# Shaping a minibinder against a transglutaminase domain-containing protein

A tryptophan sits in a loop of the target, offering a broad aromatic face and a hydrogen-bond donor, with nonpolar and charged residues around it. The target is a transglutaminase domain-containing protein from the Patescibacteria group, and its partner here is a 64-residue minibinder. All structures and outcomes below are computed predictions, and none comes from an assay.

Target sequence: MKKNIEQLEKNQPKSQTEINQTVLDFLGNLTITIPQDLTVLKDKILNALESRPYNDKTKEHADSIQWKRTASKIIFDGYIYEGKACSDLAIVFLTLCKAAGVDGRLVKLKSIDGKKTHSIAEVNLNSIWYRIDPSARNSVPCEGALTNESIWGKKFKVWKKGRDVWDLNLSNINDEDKIRKHN

Starting binder: VRKKINYFWEMLQLMEIDDDVTPKEVKKVLKEVKKFKKENPGFSEELDKVIKAFEALLKKVEKN

A model of the two together, with the target as the first chain:
């Protein structure tokens, strides 16, 4: 048991959405059967994680961990950095959905002017796709997978969809240039 | 009705992450929500929540 744990620690997880006891404990007895349950889960995540300020004092650490944590690590650490956590929160949200038996994916967006990126979640609940922004307190699940023809398309284009940011070949802050260079 | 309410919530989400949103743009949507509430009194409780959220956004945008 201990030797296997050490081997797992040496071998990085293949996905940020790996389910372990930390994820299961956080989920508890919450079930996801109707779209409103997605809002309940989002609010649980936002209520549980400390939102640390992103400023000159925290920038070095915040940047050093960008896109590096698994969902379970984020839950265990218990914090995210304000304004820099849309992917972290989407990944935690999607991992908890997966633990509840609900399939989902991360949607990475690039603003039309190229200056900003954003991440939201899409969840397939009872064979219907719903989009939701787990970083936004006021987000509700909206029916439909996100496309460039949605109201988002006035400000953002879909860059890529995948399991998590590692699936999109994003692993650290320096990879933001990959999004900006993509046409 | 449900579709339009969801549209307002999604518009709020977009405006909250848009660095370039202006008070005028927020006021325009807020006016639309208030009109929609008047037309749909059966949804007043949720539409009041939408209105409060857009009012909070407006205050934030005007402060910046």
């Amino acid at each position: 048991m201990k030797k296997n744990i050490e081997q797992l620690e040496k071998n990085q997880p293949k996905s940020q959405t790996e389910i372990n006891q930390t994820v299961l404990d956080f989920l508890g007895n919450l079930t996801i059967t109707i779209p409103q349950d997605l809002t309940v889960l989002k609010d649980k995540i936002l209520n549980a994680l400390e939102s640390r300020p992103y400023n000159d004092k925290t920038k070095e650490h915040a940047d050093s961990i960008q896109w590096k944590r698994t969902a379970s690590k984020i839950i265990f650490d218990g914090y995210i950095y304000e304004g820099k956590a849309c992917s972290d929160l989407a990944i935690v949200f999607l991992t908890l959905c997966k633990a509840a038996g609900v399939d989902g994916r991360l949607v990475k967006l690039k603003s039309i002017d190229g200056k900003k990126t954003h991440s939201i979640a899409e969840v397939n609940l009872n064979s219907i796709w719903y989009r939701i922004d787990p970083s936004a307190r006021n987000s509700v699940p909206c029916e439909g997978a996100l496309t460039n023809e949605s109201i988002w398309g006035k400000k953002f284009k879909v860059w890529k969809k995948g399991r998590d940011v590692w699936d999109l070949n994003l692993s650290n802050i320096n990879d933001e240039d990959k999004i900006r260079k993509h046409n | 009705v449900r579709k339009k309410i969801n549209y307002f919530w999604e518009m709020l989400q977009l405006m909250e992450i848009d660095d370039d949103v202006t008070p005028k743009e927020v006021k325009k949507v807020l006016k639309e929500v208030k009109k929609f509430k008047k037309e749909n009194p059966g949804f007043s409780e949720e539409l009041d929540k939408v209105i409060k959220a857009f009012e909070a956004l407006l205050k934030k945008v005007e402060k910046n």

The tryptophan is the target's W152. At the start, the binder lays its first helix across W152, and the acidic loop that follows lies near the target's K116, K155 and D113. Throughout, residues numbered above 100 belong to the target and the rest to the binder. Each trial makes one or more swaps in the best design so far.

## Trial 1: Y to E at position 7

Y7, in the first helix, rests against the target's I151. After the swap to glutamate, predicted binding remains comparable, and the starting design stays. E7 only grazes R131 and C142, while other contacts reshuffle, with M11 reaching W152 and E10 losing its hydrogen bond there. The ring's contact with I151 appears dispensable.

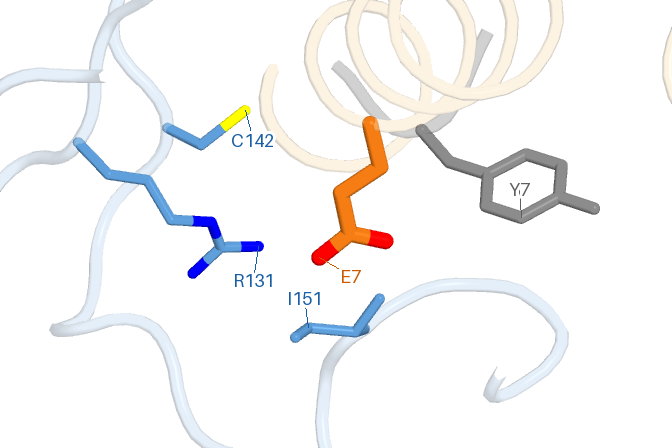
Y to E at position 7 near R131, C142 and I151, with the old side chain gray, the new one orange and the target's residues blue. In every panel, a dashed line is a polar contact in that particular model; the discussion ignores those that don't recur across predictions.

## Trial 2: N to K at position 6

N6, in the same helix, brushes the target's V140, P141 and C142. It becomes lysine, and the predicted outcome for binding is a decline. K6 makes only faint contact with P141 and C142. A long, charged side chain probably gains little on this uncharged patch. The swap is dropped.

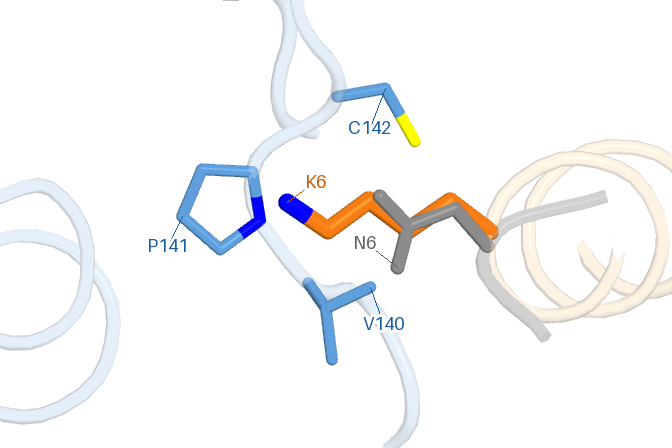
N to K at position 6, beside the target's V140, P141 and C142.

## Trial 3: W to E at position 9, L to M at 14, I to H at 17, D to Q at 18

W9 lies against the target's N138 and V140. L14 and I17 share W152 and F156, with L14 also touching I151 and I17 touching H118. In the loop, D18 forms a salt bridge with K155.

It would seem that these swaps leave predicted affinity far lower, and they are discarded. The variant cannot be placed reliably on the target. Losing nonpolar surface and a charge pair together is a plausible cause, but no single swap can be blamed.

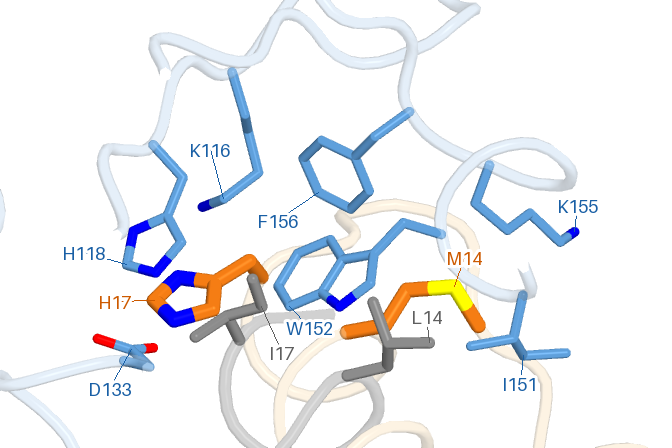
I to H at position 17 and L to M at 14, among the target's H118, I151, W152 and F156.

## Trial 4: E to V at position 10

E10, in the first helix, forms a salt bridge with the target's R131, hydrogen-bonds to W152 and touches C142 and I151. With valine in its place, the target is predicted to be engaged far worse, and no dependable binding arrangement emerges. Valine is short and can form neither polar interaction, so glutamate's reach and charge likely help anchor the helix. E10 stays.

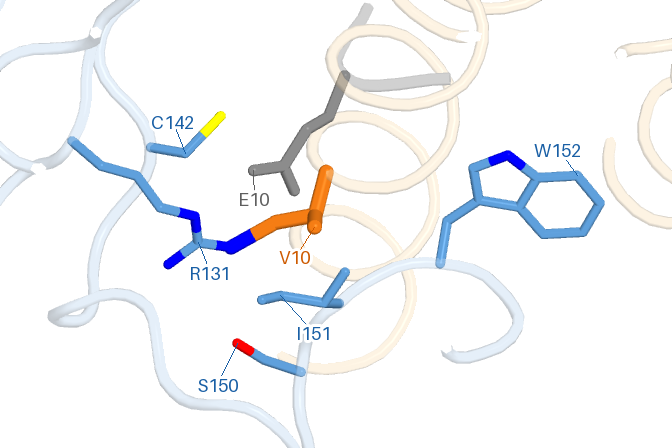
E to V at position 10, with the target's R131, C142, I151 and W152.

## Trial 5: N to A at position 6

Alanine replaces N6, the light contact with the target's V140, P141 and C142. Predicted affinity improves, making this the best design so far.

A6 settles against C142 and the binder shifts. K3 gains a salt bridge with E143, E25 gains one with K155, and Q13 reaches A136, while W9, E10 and L12 give up some contact. A methyl group probably lets the helix sit closer than asparagine or lysine does, and alanine also favors helical structure.

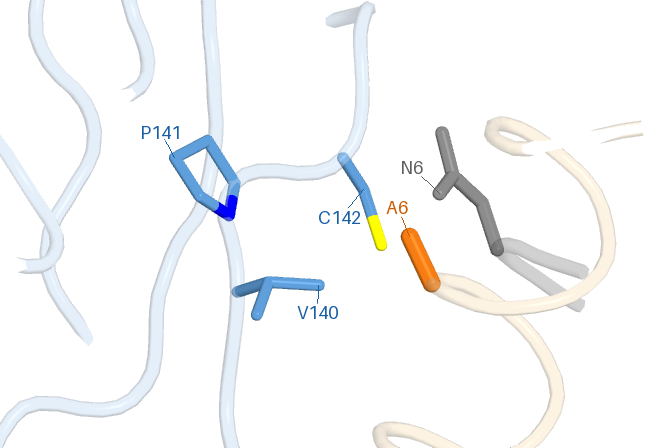
N to A at position 6, beside the target's V140, P141 and C142.

## Trial 6: K to R at position 3, E to P at 10, M to R at 11, Q to N at 13

All four positions are in the first helix. K3 pairs with the target's E143 and E10 with R131, while M11 touches W152 and Q13 touches D133 and A136. The variant's computed affinity is lower than that of the best design so far, so it is set aside.

R3 keeps the salt bridge, R11 still meets W152, and N13 hydrogen-bonds to N138. P10 touches C142 but cannot pair with R131, and A6 loses C142. Proline also disrupts helices, which makes it a natural suspect, though this trial does not isolate it.

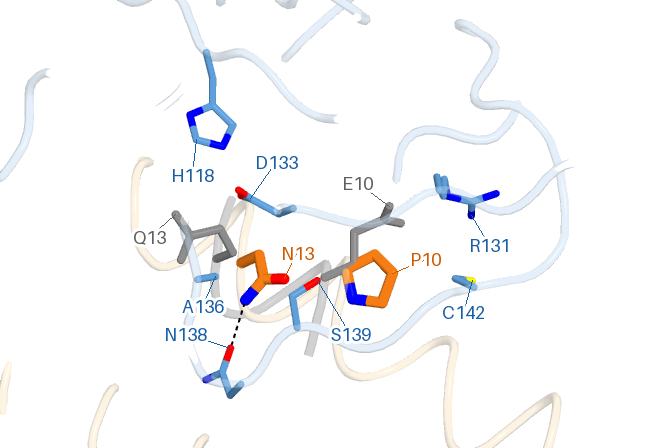
Q to N at position 13 and E to P at 10, near the target's R131, D133, A136, N138 and C142.

## Trial 7: Q to V at position 13

Q13 leans on the target's D133 and A136. After the swap to valine, predicted binding remains comparable, and the best design so far is unchanged. V13 touches the same residues, suggesting that this spot does not need glutamine's amide.

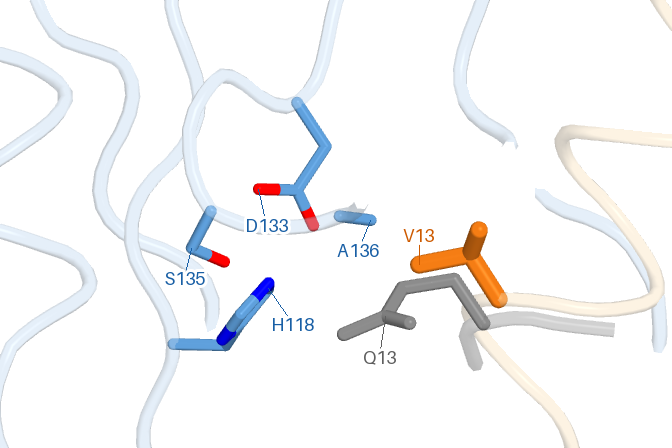
Q to V at position 13, with the target's H118, D133, S135 and A136.

## Trial 8: W to H at position 9, Q to V at 13, A to L at 53, A to V at 56

W9 now touches the target's N138, and Q13 touches D133 and A136. A53 and A56, in the third helix, have no lasting contact with the target. The predicted outcome for binding is an improvement, and all four swaps are carried forward.

H9 hydrogen-bonds to the backbone of N138 and lies against V140. V13 adds S139 and W152 to its contacts, and L53 reaches N138, while V56 stays clear of the target. L12 and E16 also engage N138, although the A6 contact with C142 and the E25 salt bridge lapse. Enclosing the N138 loop more fully may explain the gain. V13 alone made little difference, so the credit probably lies with the other swaps or the combination.

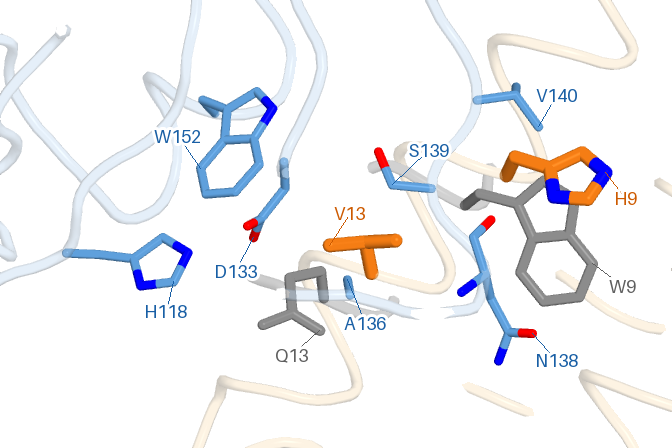
Q to V at position 13 and W to H at 9, along the target's D133, A136, N138, S139, V140 and W152.

## Trial 9: K to R at position 34

K34, in the second helix, makes no sustained contact with the target. It would seem that arginine leaves predicted affinity where it was. R34 also stays off the interface and preserves the charge, so little change is unsurprising. The lysine is retained.

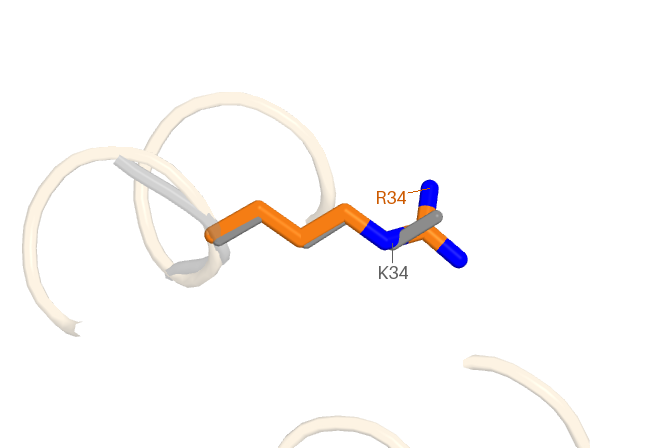
K to R at position 34, with no target residue close enough to be drawn.

## Trial 10: L to F at position 14

L14 sits against the target's I151, W152 and F156. With phenylalanine in place, the target is predicted to be engaged better, and this becomes the best design so far.

F14 keeps I151 and F156 and reaches L109 and L146 in place of W152. The larger ring likely fills this hydrophobic pocket more completely. Nearby, A6 regains C142, and Y7 trades I151 for C142 and a hydrogen bond to the backbone of S150. E10 loses contact with C142 and I151.

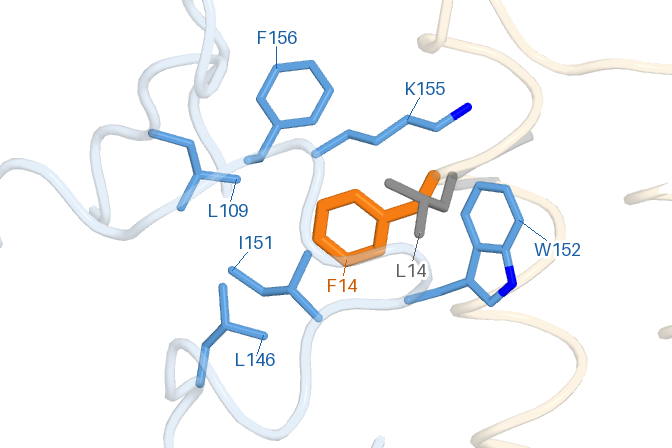
L to F at position 14, among the target's L109, L146, I151, W152 and F156.

## Trial 11: A to D at position 6, E to D at 10, F to K at 14, E to D at 25

A6 touches the target's C142, E10 pairs with R131, and F14 occupies the hydrophobic pocket. E25, in the second helix, again pairs with K155 and lies against W152. Predicted affinity worsens sharply, and the swaps are rejected.

The binder shifts. D6 still touches C142 and D10 keeps the salt bridge, but K14 meets only I151 and W152, D25 loses its contacts, and K3 parts from E143. Putting a charge where a buried ring sat is probably costly, though the swaps cannot be separated. Keeping the R131 pair is evidently not enough.

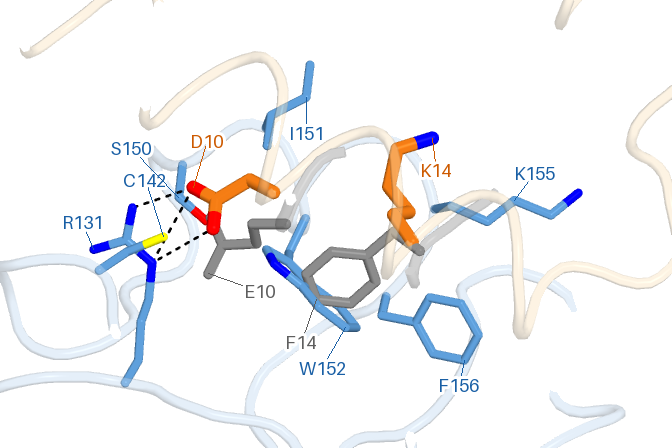
F to K at position 14 and E to D at 10, near the target's R131, I151, W152 and F156.

## Trial 12: K to R at position 3

K3, early in the first helix, forms a salt bridge with the target's E143. The arginine variant's computed affinity is about the same as that of the best design so far. R3 makes the same bridge, so either positive side chain seems to serve. K3 stays.

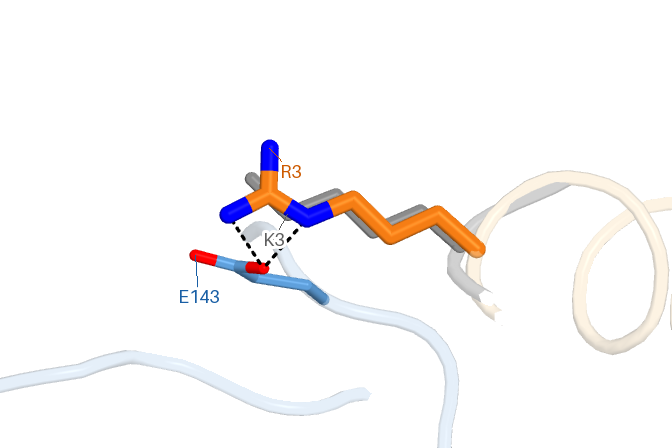
K to R at position 3, opposite the target's E143.

## Trial 13: M to E at position 11

M11 rests on the target's W152. After the swap to glutamate, predicted binding remains comparable, and methionine is kept. E11 touches I151 instead. E10 recovers C142, I151 and its hydrogen bond to W152, while F14 loses L109 and L146 and Y7 loses its bond to S150. These changes may offset one another, a reminder that no one contact settles the outcome.

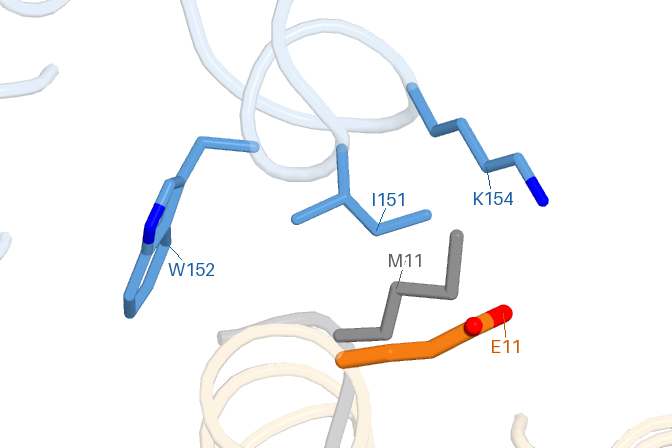
M to E at position 11, near the target's I151, W152 and K154.

## Trial 14: A to M at position 6, E to G at 10, V to Q at 21, L to Q at 53

A6 touches the target's C142, E10 pairs with R131, V21 in the loop skims W152 and K155, and L53 meets N138. The predicted outcome for binding is a steep decline, and none of the swaps is kept.

The variant has no trustworthy placement on the target. Glycine removes the salt bridge and tends to loosen a helix, and methionine may crowd position 6. Both ideas fit earlier trials, but neither is tested alone here.

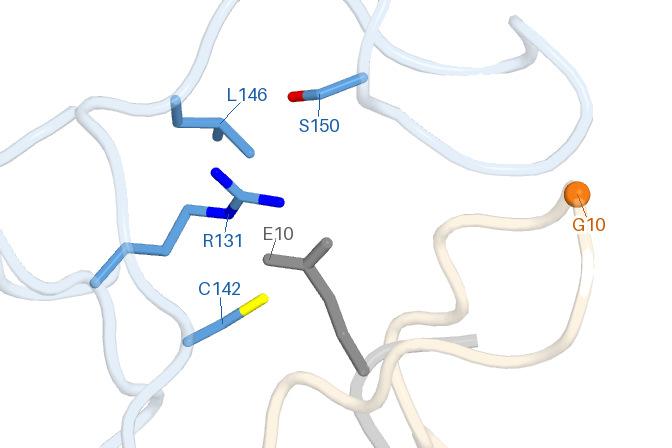
E to G at position 10, laid onto the earlier design's pose near the target's R131, C142, L146 and S150.

## Trial 15: L to K at position 12

L12, in the first helix, lies against the target's N138. It would seem that lysine leaves predicted affinity lower, so leucine stays. K12 hardly reaches N138. Y7 loses C142 and S150 and M11 loses W152, although E10 gains contacts. Leucine's compact nonpolar shape may support the fit against this loop better than a flexible, charged chain.

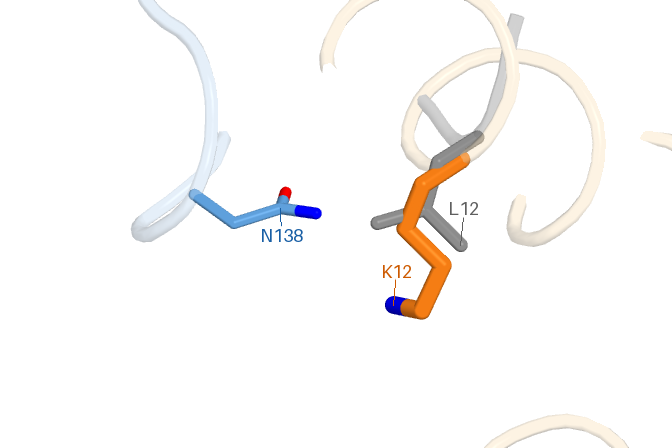
L to K at position 12, beside the target's N138.

## Trial 16: A to V at position 6

A6 presses its methyl group against the target's C142. With valine in place, the target is predicted to be engaged far worse, with no reliable bound arrangement, and the swap is dropped. Valine branches right next to the backbone, which probably crowds this close approach and suits a helix less well. Being nonpolar is apparently not enough here.

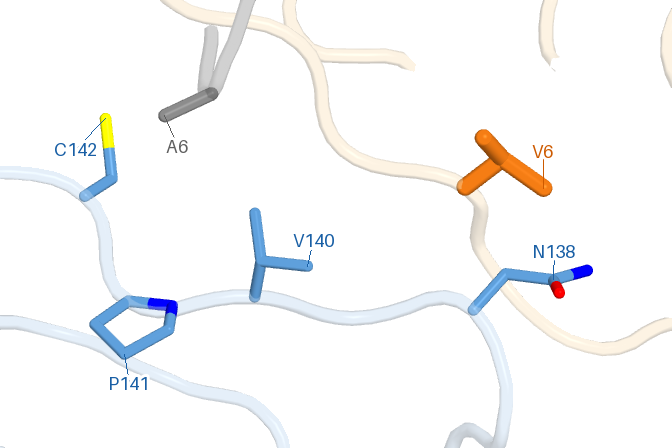
A to V at position 6, laid onto the earlier design's pose near the target's N138, V140, P141 and C142.

## The resulting design

The best design overall comes from trial 10 and differs from the start at A6, H9, V13, F14, L53 and V56. It is predicted to bind far better than the starting design, and its interface is modelled with confidence.

Final binder: VRKKIAYFHEMLVFMEIDDDVTPKEVKKVLKEVKKFKKENPGFSEELDKVIKLFEVLLKKVEKN

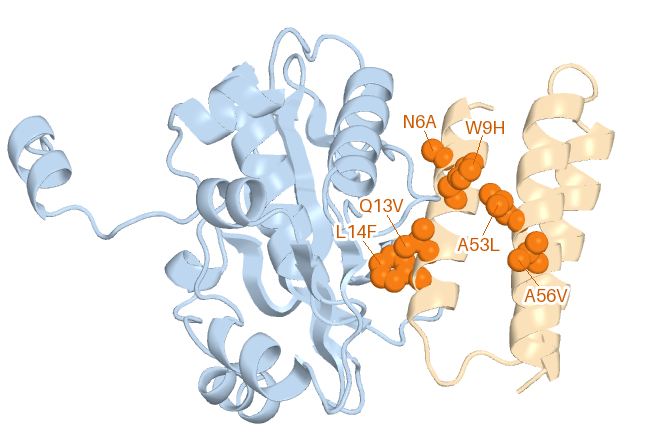
The whole final complex, with the target pale blue, the binder pale orange and the side chains that differ from the start as orange spheres.

## What this target wants from a binder

The predictions favor an interface carried by the first helix, with the clearest preferences at three positions. Position 6 does best with a small alanine against the target's C142. Position 10 favors glutamate, paired with R131. Position 14 favors phenylalanine over leucine, in the pocket of L109, L146, I151 and F156.

Around the target's N138, the predictions favor keeping leucine at position 12. H9, V13 and L53 also fit this loop, though they helped only as a group with V56. The final model adds I17 against H118 and F156, M15 against W152, and a rim of salt bridges: K3 with E143, D18 and E25 with K155, and D19 with K116. The separate value of these contacts is untested. Positions 7 and 11 each tolerated glutamate, and positions 3 and 34 accepted arginine.

The predictions argue against long or branched side chains at position 6, valine at 10 and lysine at 12. Proline or glycine at 10 and lysine at 14 also look unwise, though they were tried only alongside other swaps.